Modelled mutations at a nanobody interface on a Sphingomonas GNAT family N-acetyltransferase

The target was a GNAT family N-acetyltransferase from Sphingomonas, possibly one domain of it; enzymes of this family transfer an acetyl group from acetyl-CoA to an acceptor. The surface addressed here poses a mixed chemical problem. Its helices present greasy residues (L56, P59, L60, L67) interrupted by the amides Q63 and Q64 and the positive charge of R70. The neighbouring loops add W44, P47, P48, F50 and L52, a positive charge at R45, a negative one at D145, and a small patch at G166 and T167. A binder must therefore cover hydrophobic surface without leaving polar groups unpaired. All structures and outcomes below are computational predictions; none was measured.

Target sequence: MTIIDDRDNHGKMTHQDMKPDRITFRDECPADAAVIRRAHASHWRAPPGFDLPAALLAPLLDQQHRLQERHIAATHPGADRRMIITDGVAVGRICLNRDARPWQIVDFALVVDAQGLGIGRAVLNAVKDEAARAGAAILLEVARDNARAQAFYHRAGFGPAGGDSGTHFRLMWSIG

The binder was a nanobody, whose three variable loops (CDR1, CDR2 and CDR3) made most of the modelled contacts. CDR2 lay along the target's helices, CDR3 lay mainly against R45, P47 and P48, and framework residues Y37, W47 and W102 added contacts to P48 and F50. Each mutant was compared with the working design, the best version at that point, which was at first the starting sequence.

Starting nanobody sequence: EVQLVESGGGLVQAGGSLRLSCVASGIDISDHLSAWYRQPPGNERDWVATILGEIIFYADSVKGRFTVSRDNAKNTLYLQMNSLEPEDTATYYCWDQKGNIWGQGTLVTVSS

The first mutant carried three CDR2 mutations, L52->Y, G53->P and F57->Y. L52 had packed on the target's L60, Q63, Q64 and L67, and F57 on L56 and L60, while G53 only grazed Q63 and L67. The predicted effect on target engagement was a large reduction relative to the working design, which was kept. The model could not place this mutant reliably, so no new contacts can be read. Bulkier or stiffer residues may have fitted poorly here, but the three mutations cannot be separated.

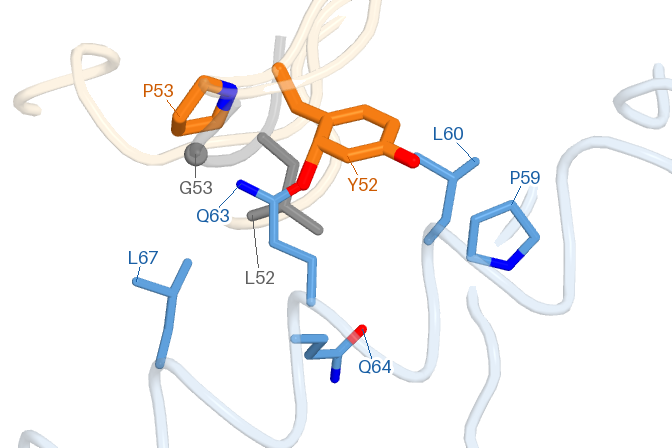
L52->Y and G53->P near target residues P59, L60, Q63, Q64 and L67, with the old side chains in gray, the new ones in orange and the target's residues in blue. These views use one predicted model apiece and draw its polar contacts as dashes; the description keeps to bonds found in a majority of the models.

The next mutant combined I27->L and L33->E in CDR1 with T50->N in CDR2. I27 had lightly touched the target's T167, L33 had packed on W44, and T50 had brushed P47 and F50. It would seem from the prediction that these mutations leave affinity for the target far lower, and the working design stood. Again no dependable placement emerged. A charged E33 was probably a poor replacement for a greasy side chain beside W44, though the other two mutations may have contributed.

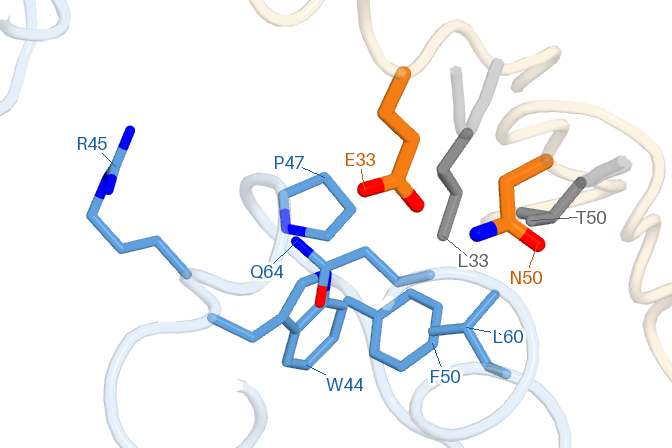
L33->E and T50->N near target residues W44, R45, P47, F50, L60 and Q64.

T50->V, F57->E and N100->E were then tested together. T50 had made light contact with the target's P47 and F50, F57 had packed on L56 and L60, and CDR3 residue N100 had packed on R45 and hydrogen-bonded to D145. Scoring this mutant suggested essentially unchanged binding to the target, and it was not carried forward. V50 packed on F50, and E57 on F50 and L56. E100 formed a salt bridge with R45 but sat close to the like charge of D145. L33 gained P47, while Q97 lost its backbone hydrogen bond to R45, its packing there and its hydrogen bond to Q64. Gains and losses may simply have offset one another.

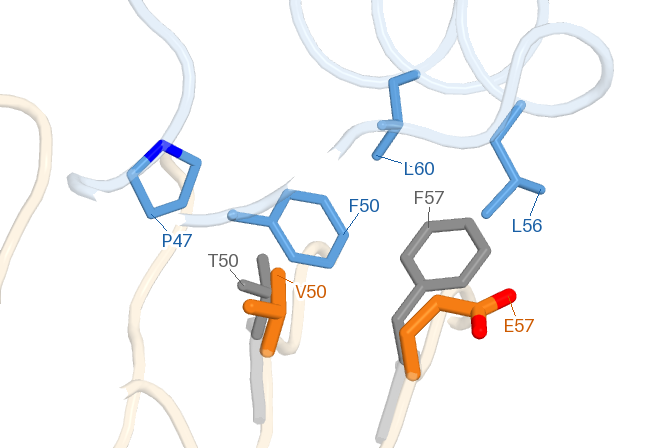
F57->E and T50->V near target residues P47, F50, L56 and L60.

N100->L was made alone, replacing the same contacts to the target's R45 and D145. In its presence, predicted binding to the target appeared diminished, and the working design was retained. L100 packed on D145 only. I27 now packed on T167 and L33 on P47, but Q97 lost its backbone hydrogen bond to R45 and its packing there, and W102 lost P48. A likely reason is that leucine cannot hydrogen-bond to the charged D145 as asparagine did.

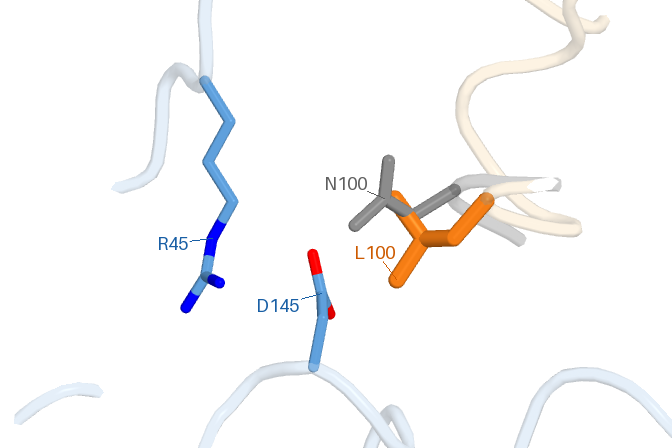
N100->L near target residues R45 and D145.

The following mutant paired S34->M in CDR1, where the serine had no steady target contact, with G53->Q in CDR2, where the glycine only grazed the target's Q63 and L67. Predicted binding to the target under this pair was improved, and the mutant became the working design. Q53 hydrogen-bonded to Q63 and packed on L67, whereas M34 still made no steady contact. L33 also reached L60, and the backbone of K98 hydrogen-bonded to R45. An amide facing an amide is a plausible source of the gain, but the share owed to M34 is unknown.

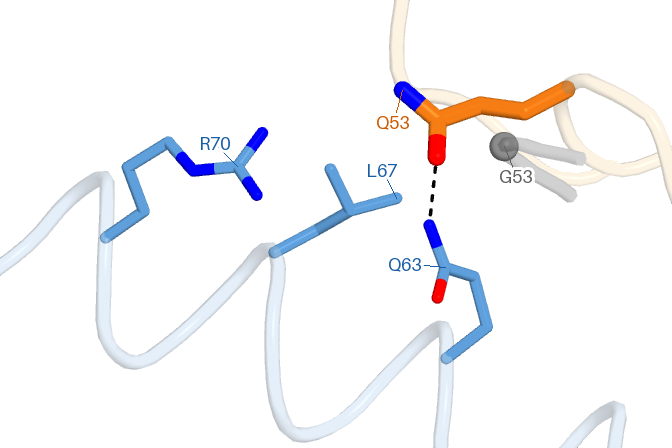
G53->Q near target residues Q63, L67 and R70.

E54->D shortened an acidic CDR2 side chain that had no steady contact with the target. The predicted effect on target engagement was negligible, the mutant being comparable to the working design, which was kept. D54 made no steady contact either, and the negative charge was preserved, which fits the flat result.

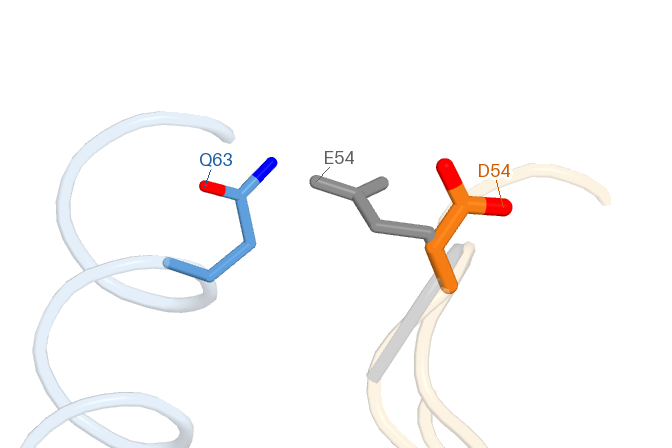
E54->D near target residue Q63.

D31->G in CDR1 was combined with L52->Y in CDR2. D31 had packed on the target's L67, and L52 on L60, Q63, Q64 and L67. It would seem that this pair leaves predicted affinity for the target much lower, so the working design did not change. No trustworthy arrangement was obtained. The ring of tyrosine may have been too large for the space leucine had filled, although D31->G could equally have mattered.

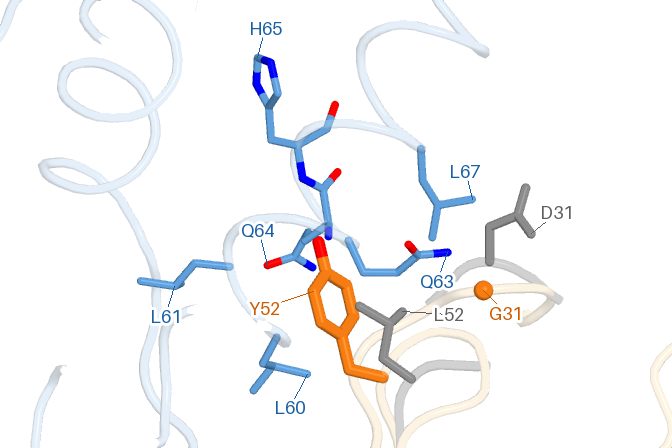
L52->Y and D31->G laid onto the earlier design's pose, near target residues L60, L61, Q63, Q64, H65 and L67.

L52->S was tested singly, exchanging the leucine that packed on the target's L60, Q63, Q64 and L67 for a small polar residue. Scoring L52->S suggested better predicted binding to the target, and the mutant became the working design. The backbone of S52 hydrogen-bonded to Q63, and its side chain to Q63 and Q64. In exchange, D31 lost its packing on L67, Q53 its hydrogen bond to Q63, and Q97 its hydrogen bond to Q64. Serine probably suits the two glutamines better than leucine, which offered them no polar partner.

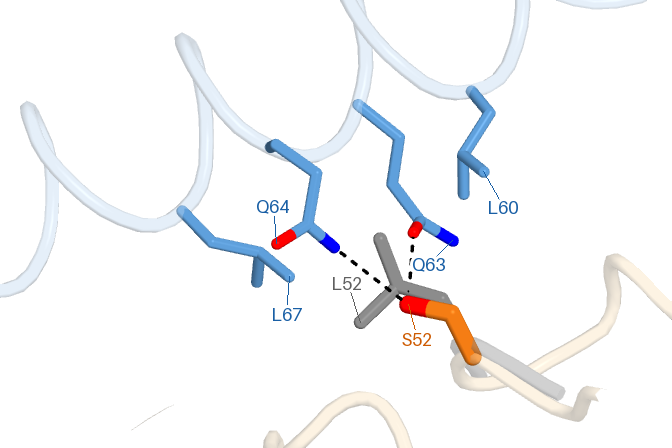
L52->S near target residues L60, Q63, Q64 and L67.

D31->T removed a negative charge from CDR1 at a residue that now only skimmed the target's L67. In the presence of D31->T, predicted binding to the target appeared diminished, and the working design was kept. T31 touched L67 just as lightly, and E54 even gained a hydrogen bond to Q63. The contacts do not explain the loss.

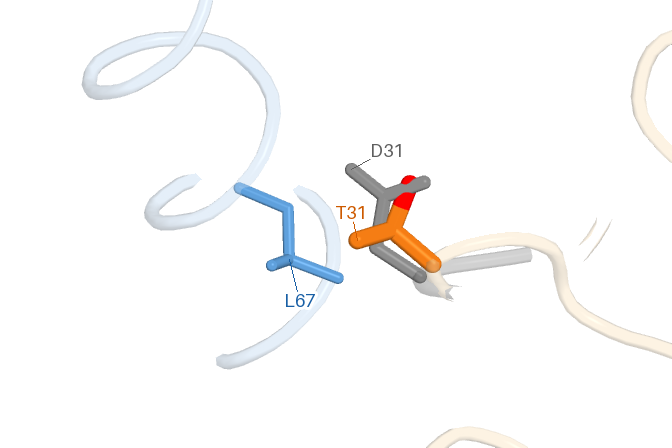
D31->T near target residue L67.

S52->G, Q53->R and K98->V came together. S52 had held Q63 and Q64 of the target by hydrogen bonds, Q53 had packed on L67, and the backbone of CDR3 residue K98 had hydrogen-bonded to R45. Predicted binding to the target under this triple mutation was severely impaired, and the working design remained. The mutant had no reliable modelled placement. Glycine has no side chain with which to hydrogen-bond to the glutamines, which may be part of the reason.

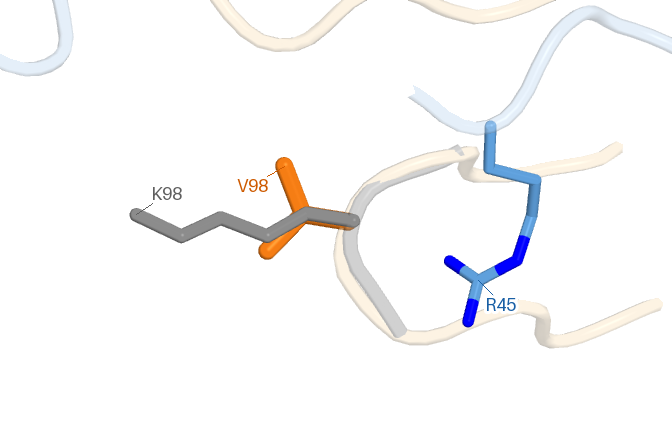
K98->V laid onto the earlier design's pose, near target residue R45.

Another triple mutant carried S52->K, F57->L and K98->G. S52 and K98 had the contacts just described, and F57 packed on the target's F50, L52 and L60. The predicted effect on target engagement was a large reduction relative to the working design, which was retained. The interface could not be modelled with confidence. A long, charged lysine seems a poor stand-in for serine, but no single mutation can be blamed.

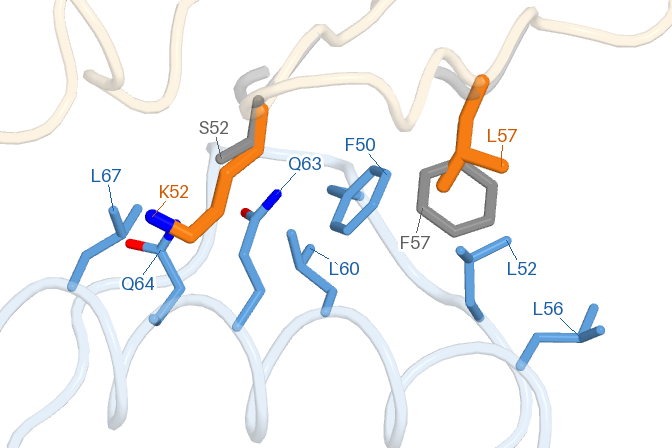
F57->L and S52->K laid onto the earlier design's pose, near target residues F50, L52, L56, L60, Q63, Q64 and L67.

D31->T then returned alongside E54->D; D31 had skimmed the target's L67, and E54 had lightly touched Q63. It would seem that this pair leaves predicted affinity for the target lower, and the working design was unchanged. Yet T31 packed on L67, D54 hydrogen-bonded to Q63, and I55 gained P59. As with D31->T alone, the visible contacts do not account for the loss.

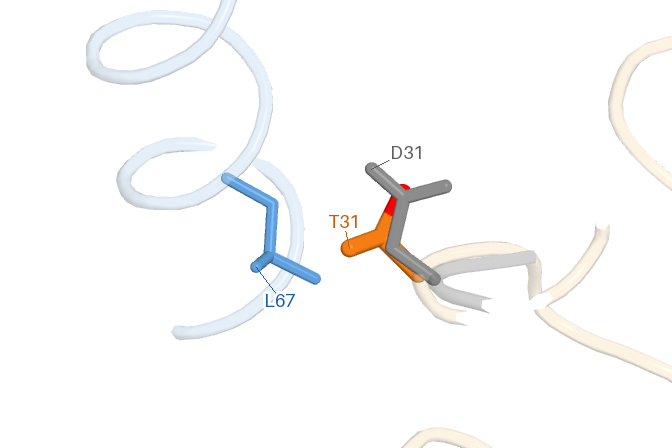
D31->T, from the mutant that also carried E54->D, near target residue L67.

E54->D was next combined with I55->M in CDR2 and W95->Y in CDR3. E54 had grazed the target's Q63, I55 had packed on L60 and Q63, and W95 on R45, P47 and P48. Scoring the three together suggested better predicted binding to the target, and this mutant became the working design. D54 still only grazed Q63, M55 packed on P59, L60 and Q63, and Y95 hydrogen-bonded to R45 while packing on P47 and P48. L33 and Q97 gained P47, Q53 packed on Q63, and Q97 lost its packing on R45. Tyrosine's hydroxyl, which can hydrogen-bond while the ring covers the prolines, may have helped, but the three contributions are not separated.

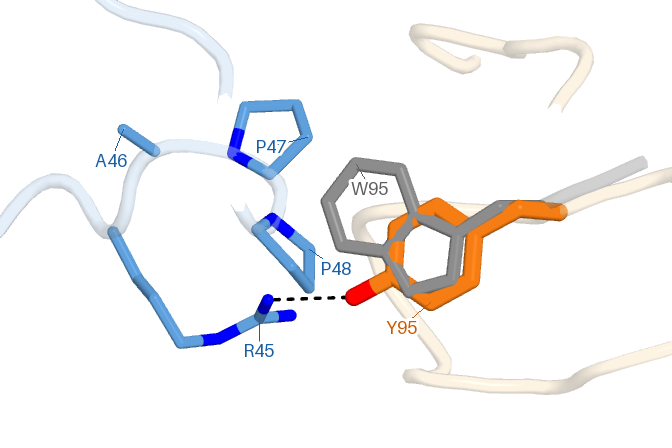
W95->Y near target residues R45, A46, P47 and P48.

S52->P was made alone, at the serine hydrogen-bonded to the target's Q63 and Q64. In its presence, predicted binding to the target appeared greatly diminished, and the working design stood. P52 packed on L60 and Q63, but every hydrogen bond from this position was gone. Proline has neither a polar side chain nor a backbone N-H, a likely reason for the drop.

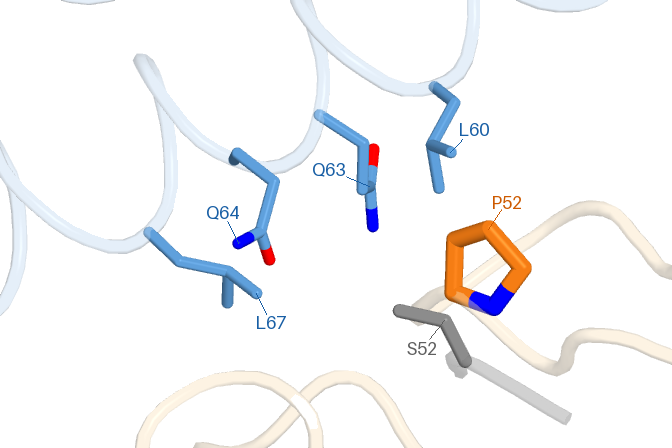
S52->P near target residues L60, Q63, Q64 and L67.

L33->N, S52->T and Q97->D were introduced together. L33 had packed on the target's P47 and L60, S52 had bonded to Q63 and Q64, and Q97 had made backbone and side-chain hydrogen bonds to R45 while packing on P47. Predicted binding to the target under this combination was severely impaired, and the working design was kept. No firm placement resulted. Polar N33 was probably ill suited to its greasy neighbours, though the other mutations may matter as much.

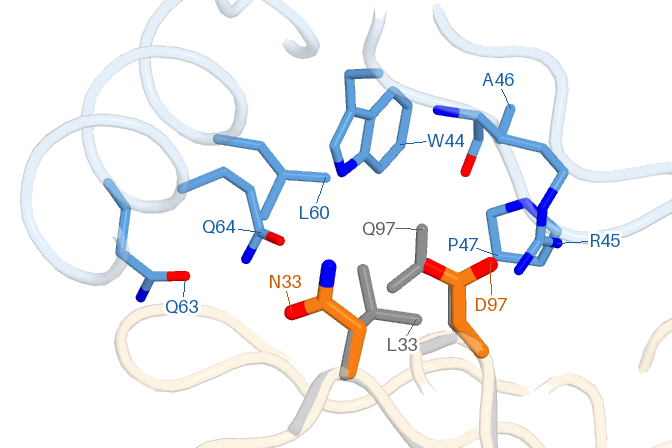
Q97->D and L33->N laid onto the earlier design's pose, near target residues W44, R45, A46, P47, L60, Q63 and Q64.

I101->L altered a CDR3 residue that only brushed the target's G166 and T167. The predicted effect on target engagement was minimal, the mutant being comparable to the working design, which was not replaced. L101 made no steady contact. The original touch was so light that its loss may have cost little.

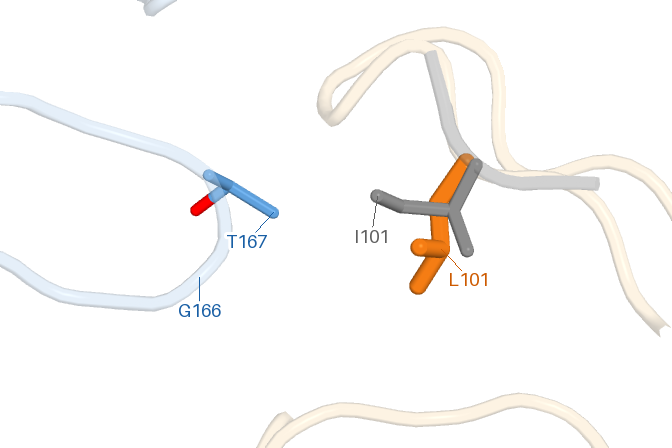
I101->L near target residues G166 and T167.

D54->E, Y95->W and G99->S formed the next mutant. D54 had grazed the target's Q63, Y95 had hydrogen-bonded to R45 and packed on P47 and P48, and G99 had lightly touched T167. It would seem that these mutations leave predicted affinity for the target lower, and the working design was retained. E54 packed on Q63 and formed a salt bridge with R66, W95 packed on R45, P47 and P48, and S99 touched T167 as lightly as before. Q97 regained packing on R45, and the backbone of K98 hydrogen-bonded to it. However, S52 lost its backbone hydrogen bond to Q63 and its bond to Q64, and Q53 lost its packing on Q63. Weaker pairing with the glutamines may have outweighed the new salt bridge.

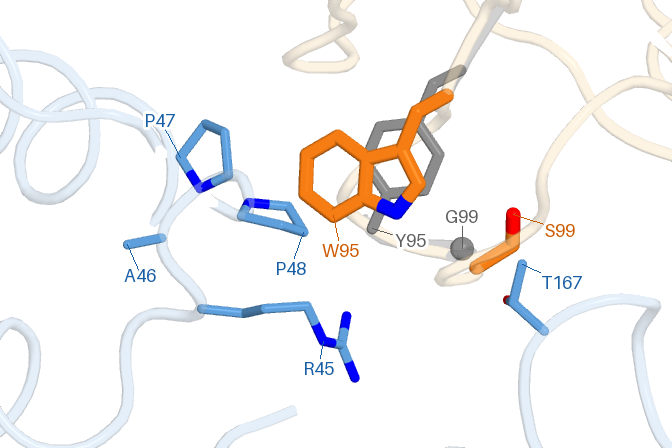
Y95->W and G99->S near target residues R45, A46, P47, P48 and T167.

F57->L was tested alone, at the CDR2 phenylalanine packed on the target's F50, L52 and L60. Scoring F57->L suggested much poorer predicted binding to the target, and the working design was kept. L57 only skimmed the same three residues, and L33 lost P47. The smaller, non-aromatic side chain probably covered too little of this greasy patch.

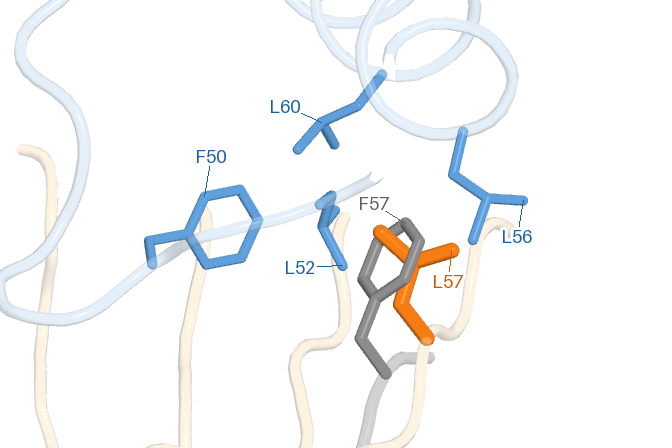
F57->L near target residues F50, L52, L56 and L60.

The overall best was thus the mutant that introduced E54->D, I55->M and W95->Y on top of S34->M, G53->Q and L52->S. It was predicted to bind far better than the starting nanobody, with a confidently modelled interface.

Final nanobody sequence: EVQLVESGGGLVQAGGSLRLSCVASGIDISDHLMAWYRQPPGNERDWVATISQDMIFYADSVKGRFTVSRDNAKNTLYLQMNSLEPEDTATYYCYDQKGNIWGQGTLVTVSS

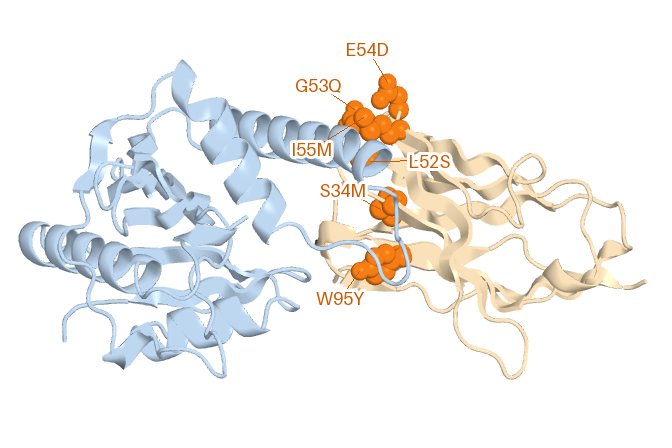
The whole final complex, with the target in pale blue, the nanobody in pale orange and the side chains that differ from the start as orange spheres.

Taken together, the predictions favor a binder that pairs with the target's glutamines and covers its greasy patches. Position 52 carries the clearest lesson: a small polar serine, hydrogen-bonded to Q63 and Q64, was favored over leucine, and proline was strongly disfavored. Tyrosine, glycine, lysine and threonine appeared there only in failed combinations. Glutamine at 53 looks useful beside Q63 and L67, although it arrived with S34->M.

Position 57 favors a large aromatic side chain against F50, L52 and L60. Leucine alone was costly, but glutamate was tolerated in an earlier combination, so the requirement may depend on context. Position 33 appears to want a greasy side chain near P47 and L60; glutamate and asparagine both failed there, always in company. Methionine at 55 suits P59 and L60, and tyrosine at 95 suits R45, P47 and P48, but neither was tested alone.

In CDR3, N100 is best kept polar near R45 and D145, as leucine was worse; glutamate gave no net gain in combination. Q97 repeatedly engaged R45, and its only replacement, aspartate, failed alongside other mutations. D31 is best left alone, for reasons the contacts do not show. Position 54 accepted either acid when tested singly, and 101 accepted leucine. The framework contacts of Y37, W47 and W102 were never varied, so their importance remains untested. What to avoid, on these predictions, is proline at 52, a shrunken side chain at 57, and trading hydrogen bonds to the helix glutamines for contacts elsewhere.